# Designing a minibinder for the flagellar protein FliT

Target, FliT from Nitrosomonas: MNYTAHGKPSKIPQIIRSEIKDRYTHKNKGSEHMDSKQLIDLYEDIKAVTNKMVITAQNGEWDNLVQLEQKCRQLTDELIRNEAKISLSHELQQRKIEIIHQVLDDDAKIRSITEPWMKKLQDILCTNERKRNLQQAYVSSNIY

Starting binder: QERLRRLRLHMFGLAYRLAYLIFSALRSIKKKKGGFSKESEYLSRRLIEYMEEYIKYFKKLKQ

A model of the two together, with the target as the first chain:
């Protein structure tokens, strides 16, 4: 069975293919000395950020959660710029995959906290709009 | 509310970045016993979930 048989073309493979395979789009500014240890450290930094995001979400610190996502984006963009140039040993590839699983687990926790809160807030906002519309219609009809 | 919009935007941005990490992991995985097949299946399912979020969000923006 093919998971992608019915889907639209995936943006992720397209983006990765053009950034990784196209040597001409690999800008060499500021990244010429990243080695495999530094690449793994970057993955470790991303994990540390997502771990903090779980705690921040549990504490309801939404503005801080936004700042942490911006940090995660910054670190991941650095991965995208540099990862194709670097070969990892089998041991380091195993560590990378382990980190990615942990990051995905953190994301699931973050979403399990944030999504119900966002839905509840959205429902409250929609309810208030409906209430306001009913009050306006009542006043306009001059029912008295 | 603006705070709700900002949080949604940033959670969408996180999902986009995590889809990259999934793809990177799938490229790194070598064939192994049943454990590899199970891991690849899990990662592929998570990737599909993130891609579905992108499509929904993108359709919303086009409106």
């Amino acid at each position: 069975m093919n998971y992608t048989a019915h889907g639209k073309p995936s943006k992720i493979p397209q983006i990765i293919r053009s950034e990784i395979k196209d040597r001409y789009t690999h800008k060499n500014k500021g990244s010429e000395h990243m080695d495999s240890k530094q690449l793994i450290d970057l993955y470790e930094d991303i994990k540390a950020v997502t771990n903090k995001m779980v705690i921040t979400a549990q504490n309801g610190e939404w503005d801080n959660l936004v700042q942490l996502e911006q940090k995660c984006r910054q670190l991941t963009d650095e991965l995208i710029r540099n990862e194709a140039k670097i070969s990892l040993s089998h041991e380091l590839q195993q560590r990378k995959i382990e980190i990615i699983h942990q990051v995905l687990d953190d994301d699931a926790k973050i979403r399990s906290i944030t999504e119900p809160w966002m839905k509840k807030l959205q429902d409250i906002l929609c309810t208030n709009e409906r209430k306001r519309n009913l009050q306006q219609a009542y006043v306009s009809s001059n029912i008295y | 509310q603006e705070r709700l919009r900002r949080l949604r935007l940033h959670m969408f941005g996180l999902a986009y970045r995590l889809a990259y990490l999934i793809f990177s992991a799938l490229r790194s995985i070598k064939k192994k016993k049943g454990g590899f097949s199970k891991e690849s299946e899990y990662l592929s399912r998570r990737l599909i979930e993130y891609m579905e979020e992108y499509i929904k969000y993108f359709k919303k923006l086009k409106q």

All structures and effects on binding described here are predicted by a model, not measured in a laboratory.

## 1. I22H/E39L

Binder I22 rests against target L104, while binder E39 only grazes target I97 and H101. What happens when both change? Predicted binding is sharply reduced, and no reliable pose emerges. Polar histidine may suit L104 poorly, but either mutation could be responsible. The starting binder remains the parent sequence.

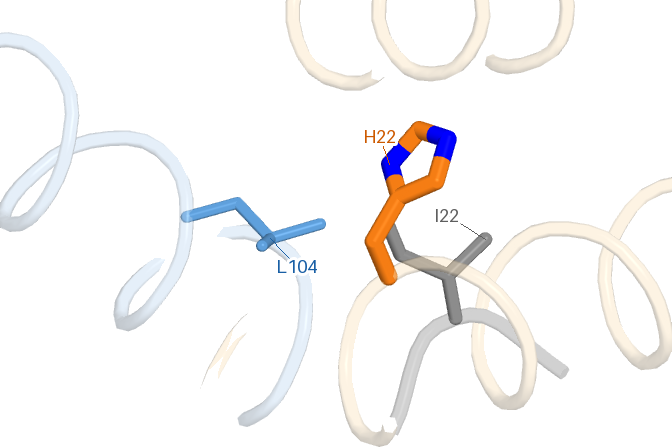
I22H beside target L104, with the old side chain gray, the new one orange and target residues blue. Dashes in these pictures mark polar contacts in a single prediction; a bond that most other predictions lack is treated as absent in the text.

## 2. I29K

Can the binder's I29, which just brushes target I97, become lysine? The modelled interaction gets much weaker, and the variant is dropped. It has no dependable pose, and so faint an original contact does not explain the loss.

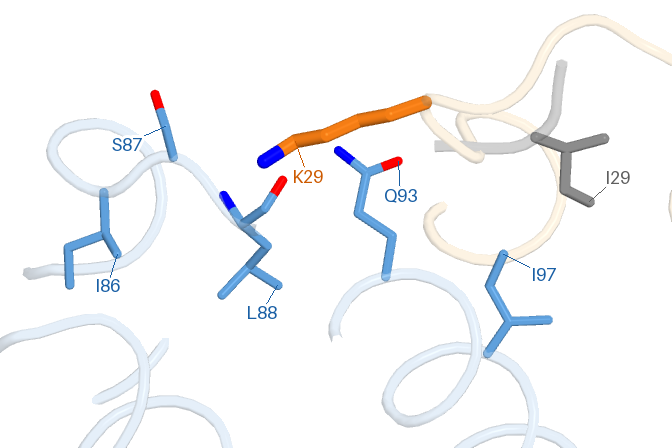
I29K overlaid on the parent pose, with target L88, Q93 and I97.

## 3. L7M

Binder L7 lies against target W117 and M118. How does methionine compare? Predicted binding is essentially unchanged, so leucine stays. M7 keeps those partners and reaches target W62 and L65, suggesting that this hydrophobic patch accepts either side chain.

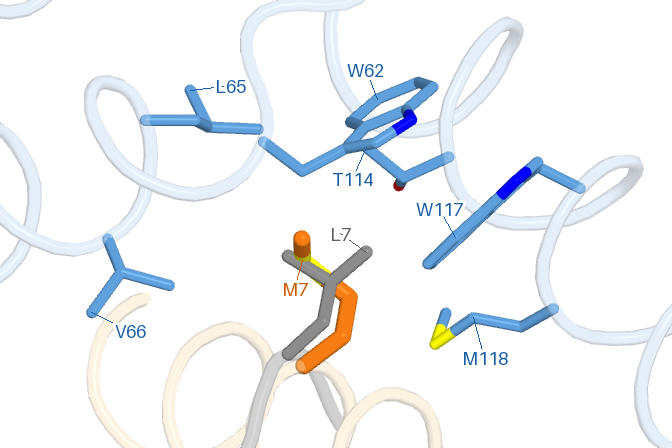
L7M among target W62, L65, W117 and M118.

## 4. Y20E/F58E

Binder Y20 touches target I80 and hydrogen-bonds to target E83, while binder F58 has no lasting target contact. What do glutamates do here? Predicted binding is reduced, and the parent sequence stands.

E20 still meets I80 but loses the hydrogen bond, and binder A25, S28 and L43 lose packing contacts. Repulsion from E83 is plausible, though F58E, still without a target partner, may contribute.

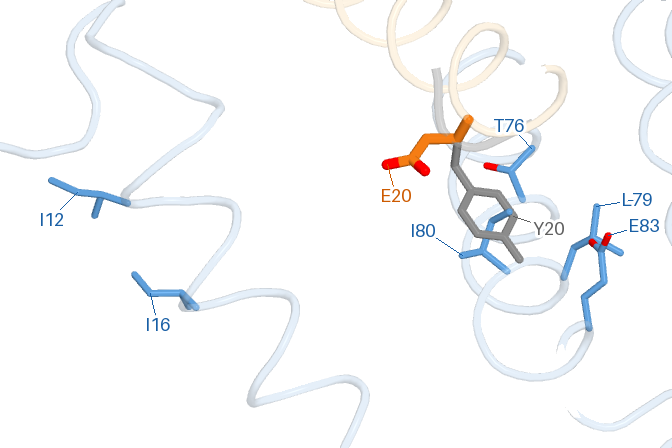
Y20E near target L79, I80 and E83.

## 5. K32E

Binder K32 skims target H90 and Q94. Does reversing its charge matter? The modelled interaction gets stronger, and this variant becomes the parent sequence.

E32 hydrogen-bonds to target H90 and lies against H90 and Q93. Binder S28 also gains a hydrogen bond to Q93, although binder R46 stops packing against target L104. Glutamate probably offers the histidine a better partner, securing this end of the helix.

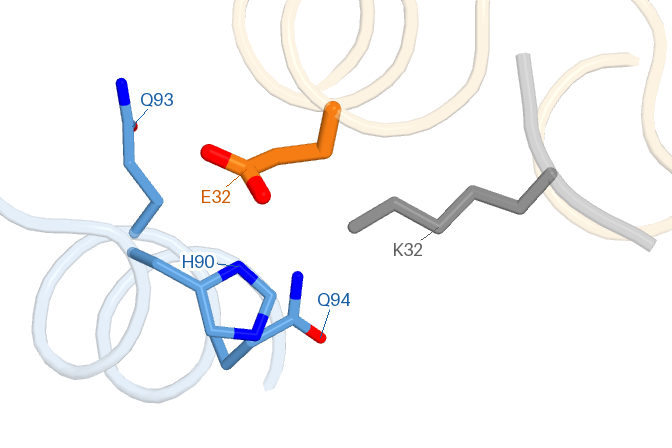
K32E with target H90, Q93 and Q94, the old binder overlaid on the new pose.

## 6. R17Q

Binder R17 forms a salt bridge with target D77 and touches T76, but also presses against the target's positively charged R73. How does neutral glutamine fare? Predicted binding is improved, and R17Q is carried forward.

Q17 hydrogen-bonds to target E69, T76 and the backbone of R73, and packs against C72, R73 and T76. Relief from repulsion, together with these bonds, seems to outweigh losing the salt bridge and hydrogen bonds from binder L14 and R46.

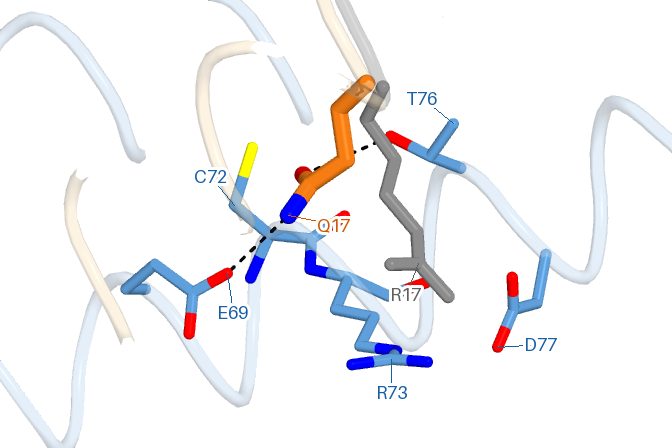
R17Q among target E69, C72, R73, T76 and D77.

## 7. F23Y/L43F

Binder F23 has no consistent target partner, and binder L43 leans on target H101. What follows from enlarging both? Predicted binding is greatly reduced, so the pair is set aside. The model cannot place the binder with confidence, and the contacts offer no explanation.

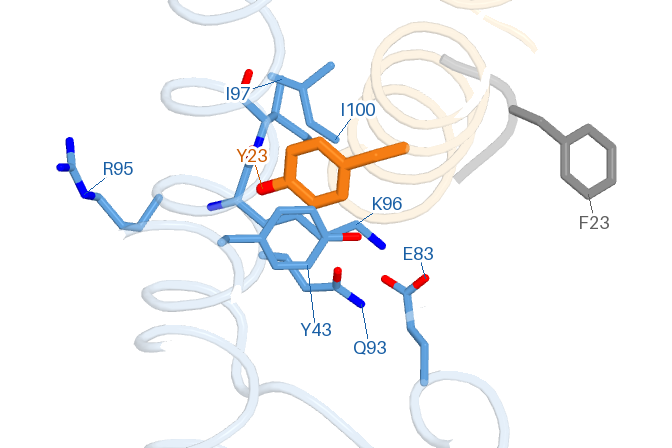
F23Y overlaid on the parent pose, with target Y43, E83 and K96.

## 8. Q17F

Binder Q17 hydrogen-bonds to target E69, T76 and the R73 backbone. Could an aromatic ring serve instead? The modelled interaction gets far weaker, and glutamine stays.

F17 packs against target C72 and T76, and binder L14 reaches target M53, but the glutamine's hydrogen bonds vanish. Removing arginine's charge is apparently not enough, since the site also seems to need a polar partner.

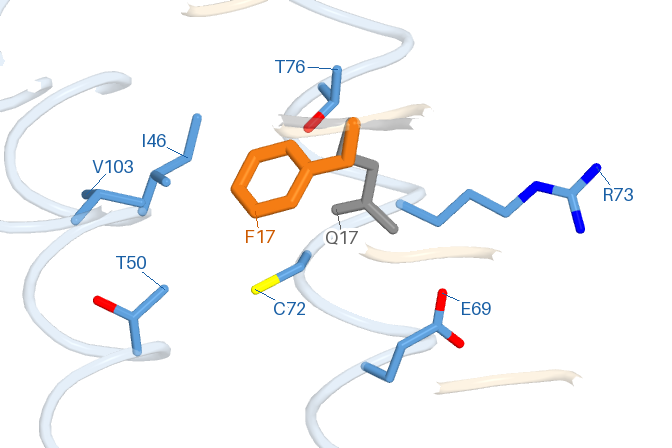
Q17F among target E69, C72, R73 and T76.

## 9. H10F/L43F

Binder H10 touches target V66, E69 and Q70 and hydrogen-bonds to E69, while binder L43 meets target H101. What about phenylalanine at both? Predicted binding is improved, and both mutations enter the parent sequence.

F10 settles against target M53, L65, E69 and I110, and F43 spans target I97, I100, H101 and L104. Binder L14 gains contact with target M53, and binder M11 and Y57 with target M118, while binder L7 and M11 give up some contacts. Fuller hydrophobic packing is the likely reason, though neither mutation can take sole credit. L43F also appeared in variant 7, so its effect may depend on context.

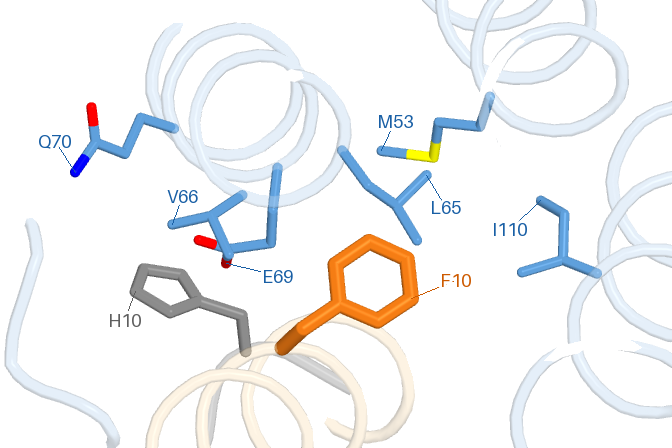
H10F among target M53, L65, V66, E69 and I110.

## 10. L47Y

Binder L47 makes no persistent contact with the target. Does tyrosine alter anything? Predicted binding is about the same, and leucine is retained. Y47 finds no steady partner either, which probably explains the indifference.

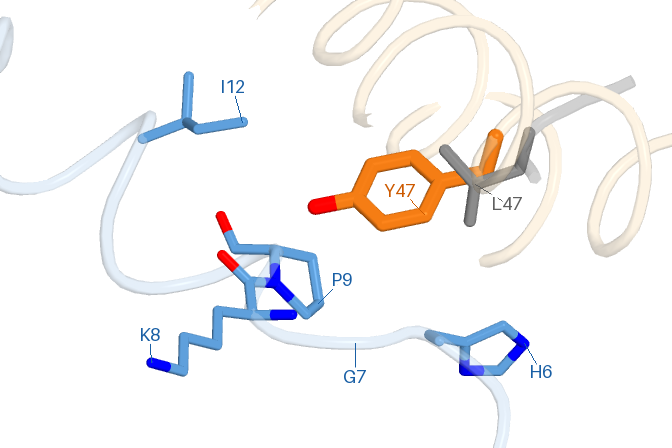
L47Y with target H6, K8, P9 and I12.

## 11. M11Y

Binder M11 nestles against target R111, E115 and M118. How does tyrosine do in its place? The modelled interaction gets much weaker, so methionine remains. No trustworthy pose is found, perhaps because a rigid ring cannot fit where a flexible chain does.

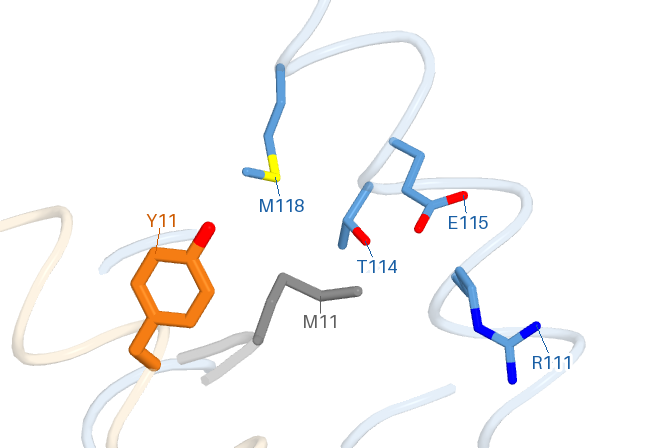
M11Y overlaid on the parent pose, with target R111, T114, E115 and M118.

## 12. F23Y

Binder F23 still lacks a steady target partner. What does F23Y do alone, with F43 already present? Predicted binding is practically unchanged, and the mutation is not kept.

Y23 touches target I16 and I20, while gains and losses elsewhere, including a lost salt bridge between binder R27 and target E83, appear to balance. Both mutations of variant 7 are thus tolerated together in this parent sequence, and the contacts do not reveal why.

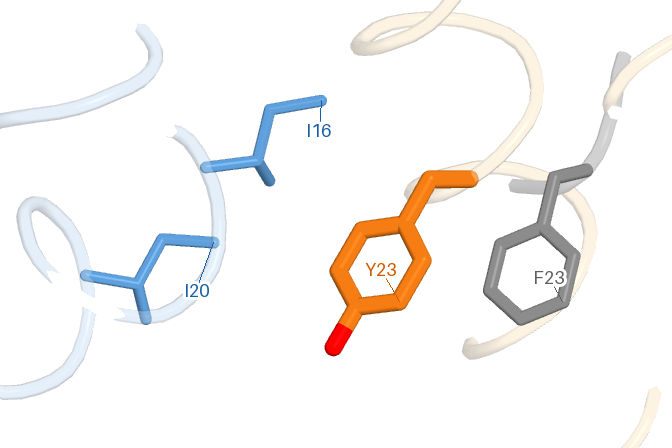
F23Y beside target I16 and I20.

## 13. A25Q

Binder A25 sits against target I100. What if it becomes glutamine? Predicted binding is severely reduced, and alanine stays. The pose becomes uncertain, probably because a longer, polar side chain crowds a close hydrophobic contact.

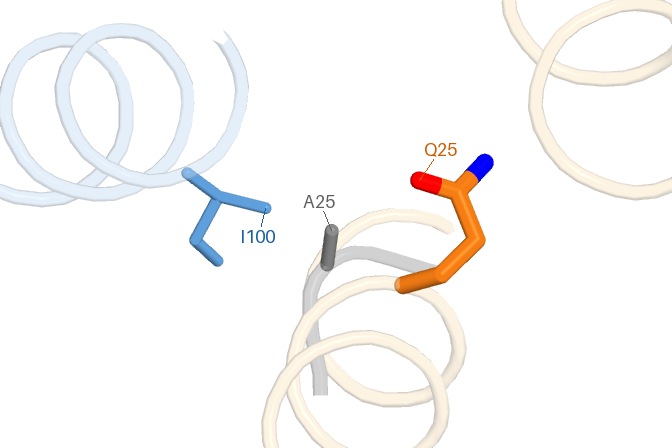
A25Q overlaid on the parent pose, with target I100.

## 14. F12Y

Binder F12 touches Y3 in a target loop. Does an added hydroxyl count? The modelled interaction stays about as strong, and the parent sequence is kept. Y12 has no lasting target contact, suggesting that the contact with Y3 contributes little.

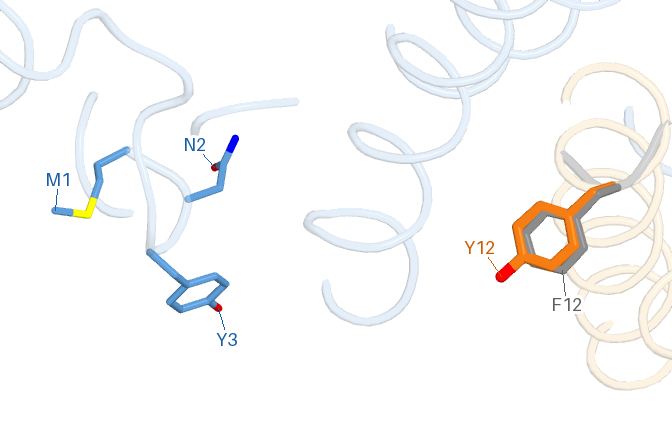
F12Y near target M1, N2 and Y3.

## 15. L14Y/L21A

Binder L14 meets target M53, and binder L21 meets target I100. What comes of enlarging one and shrinking the other? The modelled interaction gets far weaker, and both leucines stay. No credible pose remains. Tyrosine may crowd its site or alanine may leave a cavity, but the effects cannot be separated.

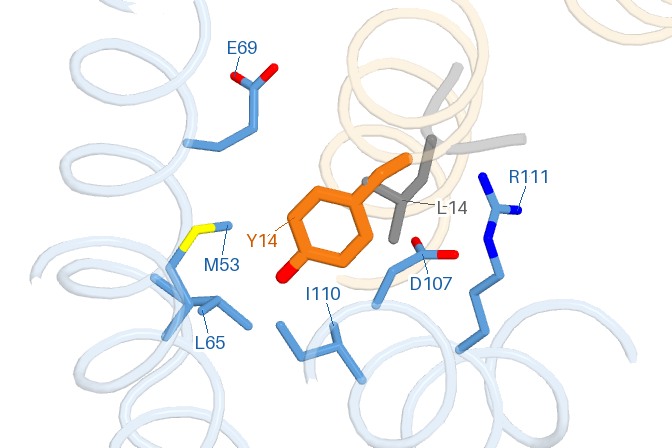
L14Y among target M53, L65, E69 and I110.

## 16. L7V/R8Q

Binder L7 now rests on target W62 and M118, and binder R8 on M118. How do shorter side chains fare? Predicted binding is heavily reduced, and the variant is discarded.

The binder shifts position, with V7 touching target W117 and M118 and Q8 only grazing M118 and Q122. Shorter reach may loosen this end of the helix, though either mutation could be the cause.

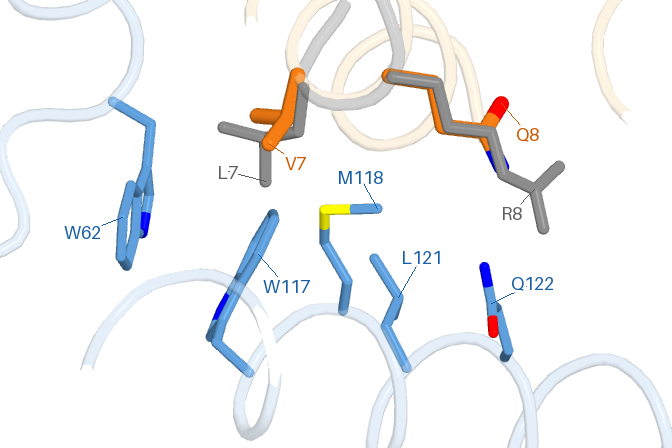
L7V/R8Q among target W62, W117, M118, L121 and Q122.

## The resulting design and what FliT favors

The best design is variant 9, which carries H10F/R17Q/K32E/L43F. Its predicted binding is greatly improved over the start, and its interface is modelled with confidence.

Final binder: QERLRRLRLFMFGLAYQLAYLIFSALRSIKKEKGGFSKESEYFSRRLIEYMEEYIKYFKKLKQ

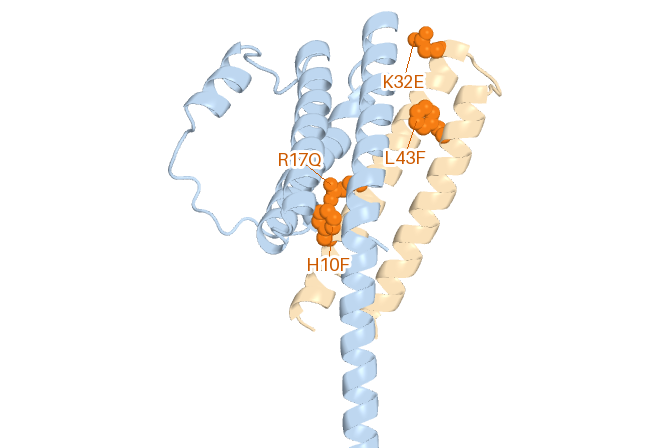
The final complex, with the target pale blue, the binder pale orange and the changed side chains as orange spheres.

The predictions favor hydrophobic side chains fitted closely to the target's helices. Binder F10 and L14 cover the patch around target M53. Binder L21, I22, a small A25 and F43 cover target I97, I100, H101 and L104. Near target M118, the model prefers a flexible methionine at binder position 11 and accepts leucine or methionine at 7.

Between and beyond these patches, the predictions favor hydrogen-bonding partners: neutral glutamine at binder position 17 beside target E69 and R73, tyrosine at 20 facing target E83, and glutamate at 32 facing target H90.

They argue against arginine or phenylalanine at binder position 17, larger replacements at 11 and 25, and lysine at 29. With less certainty, because the mutations came in pairs, they also discourage histidine at 22, glutamate at 20, tyrosine at 14 and shorter side chains at 7, 8 and 21. Tyrosine at the peripheral positions 12, 23 and 47 brings no predicted gain.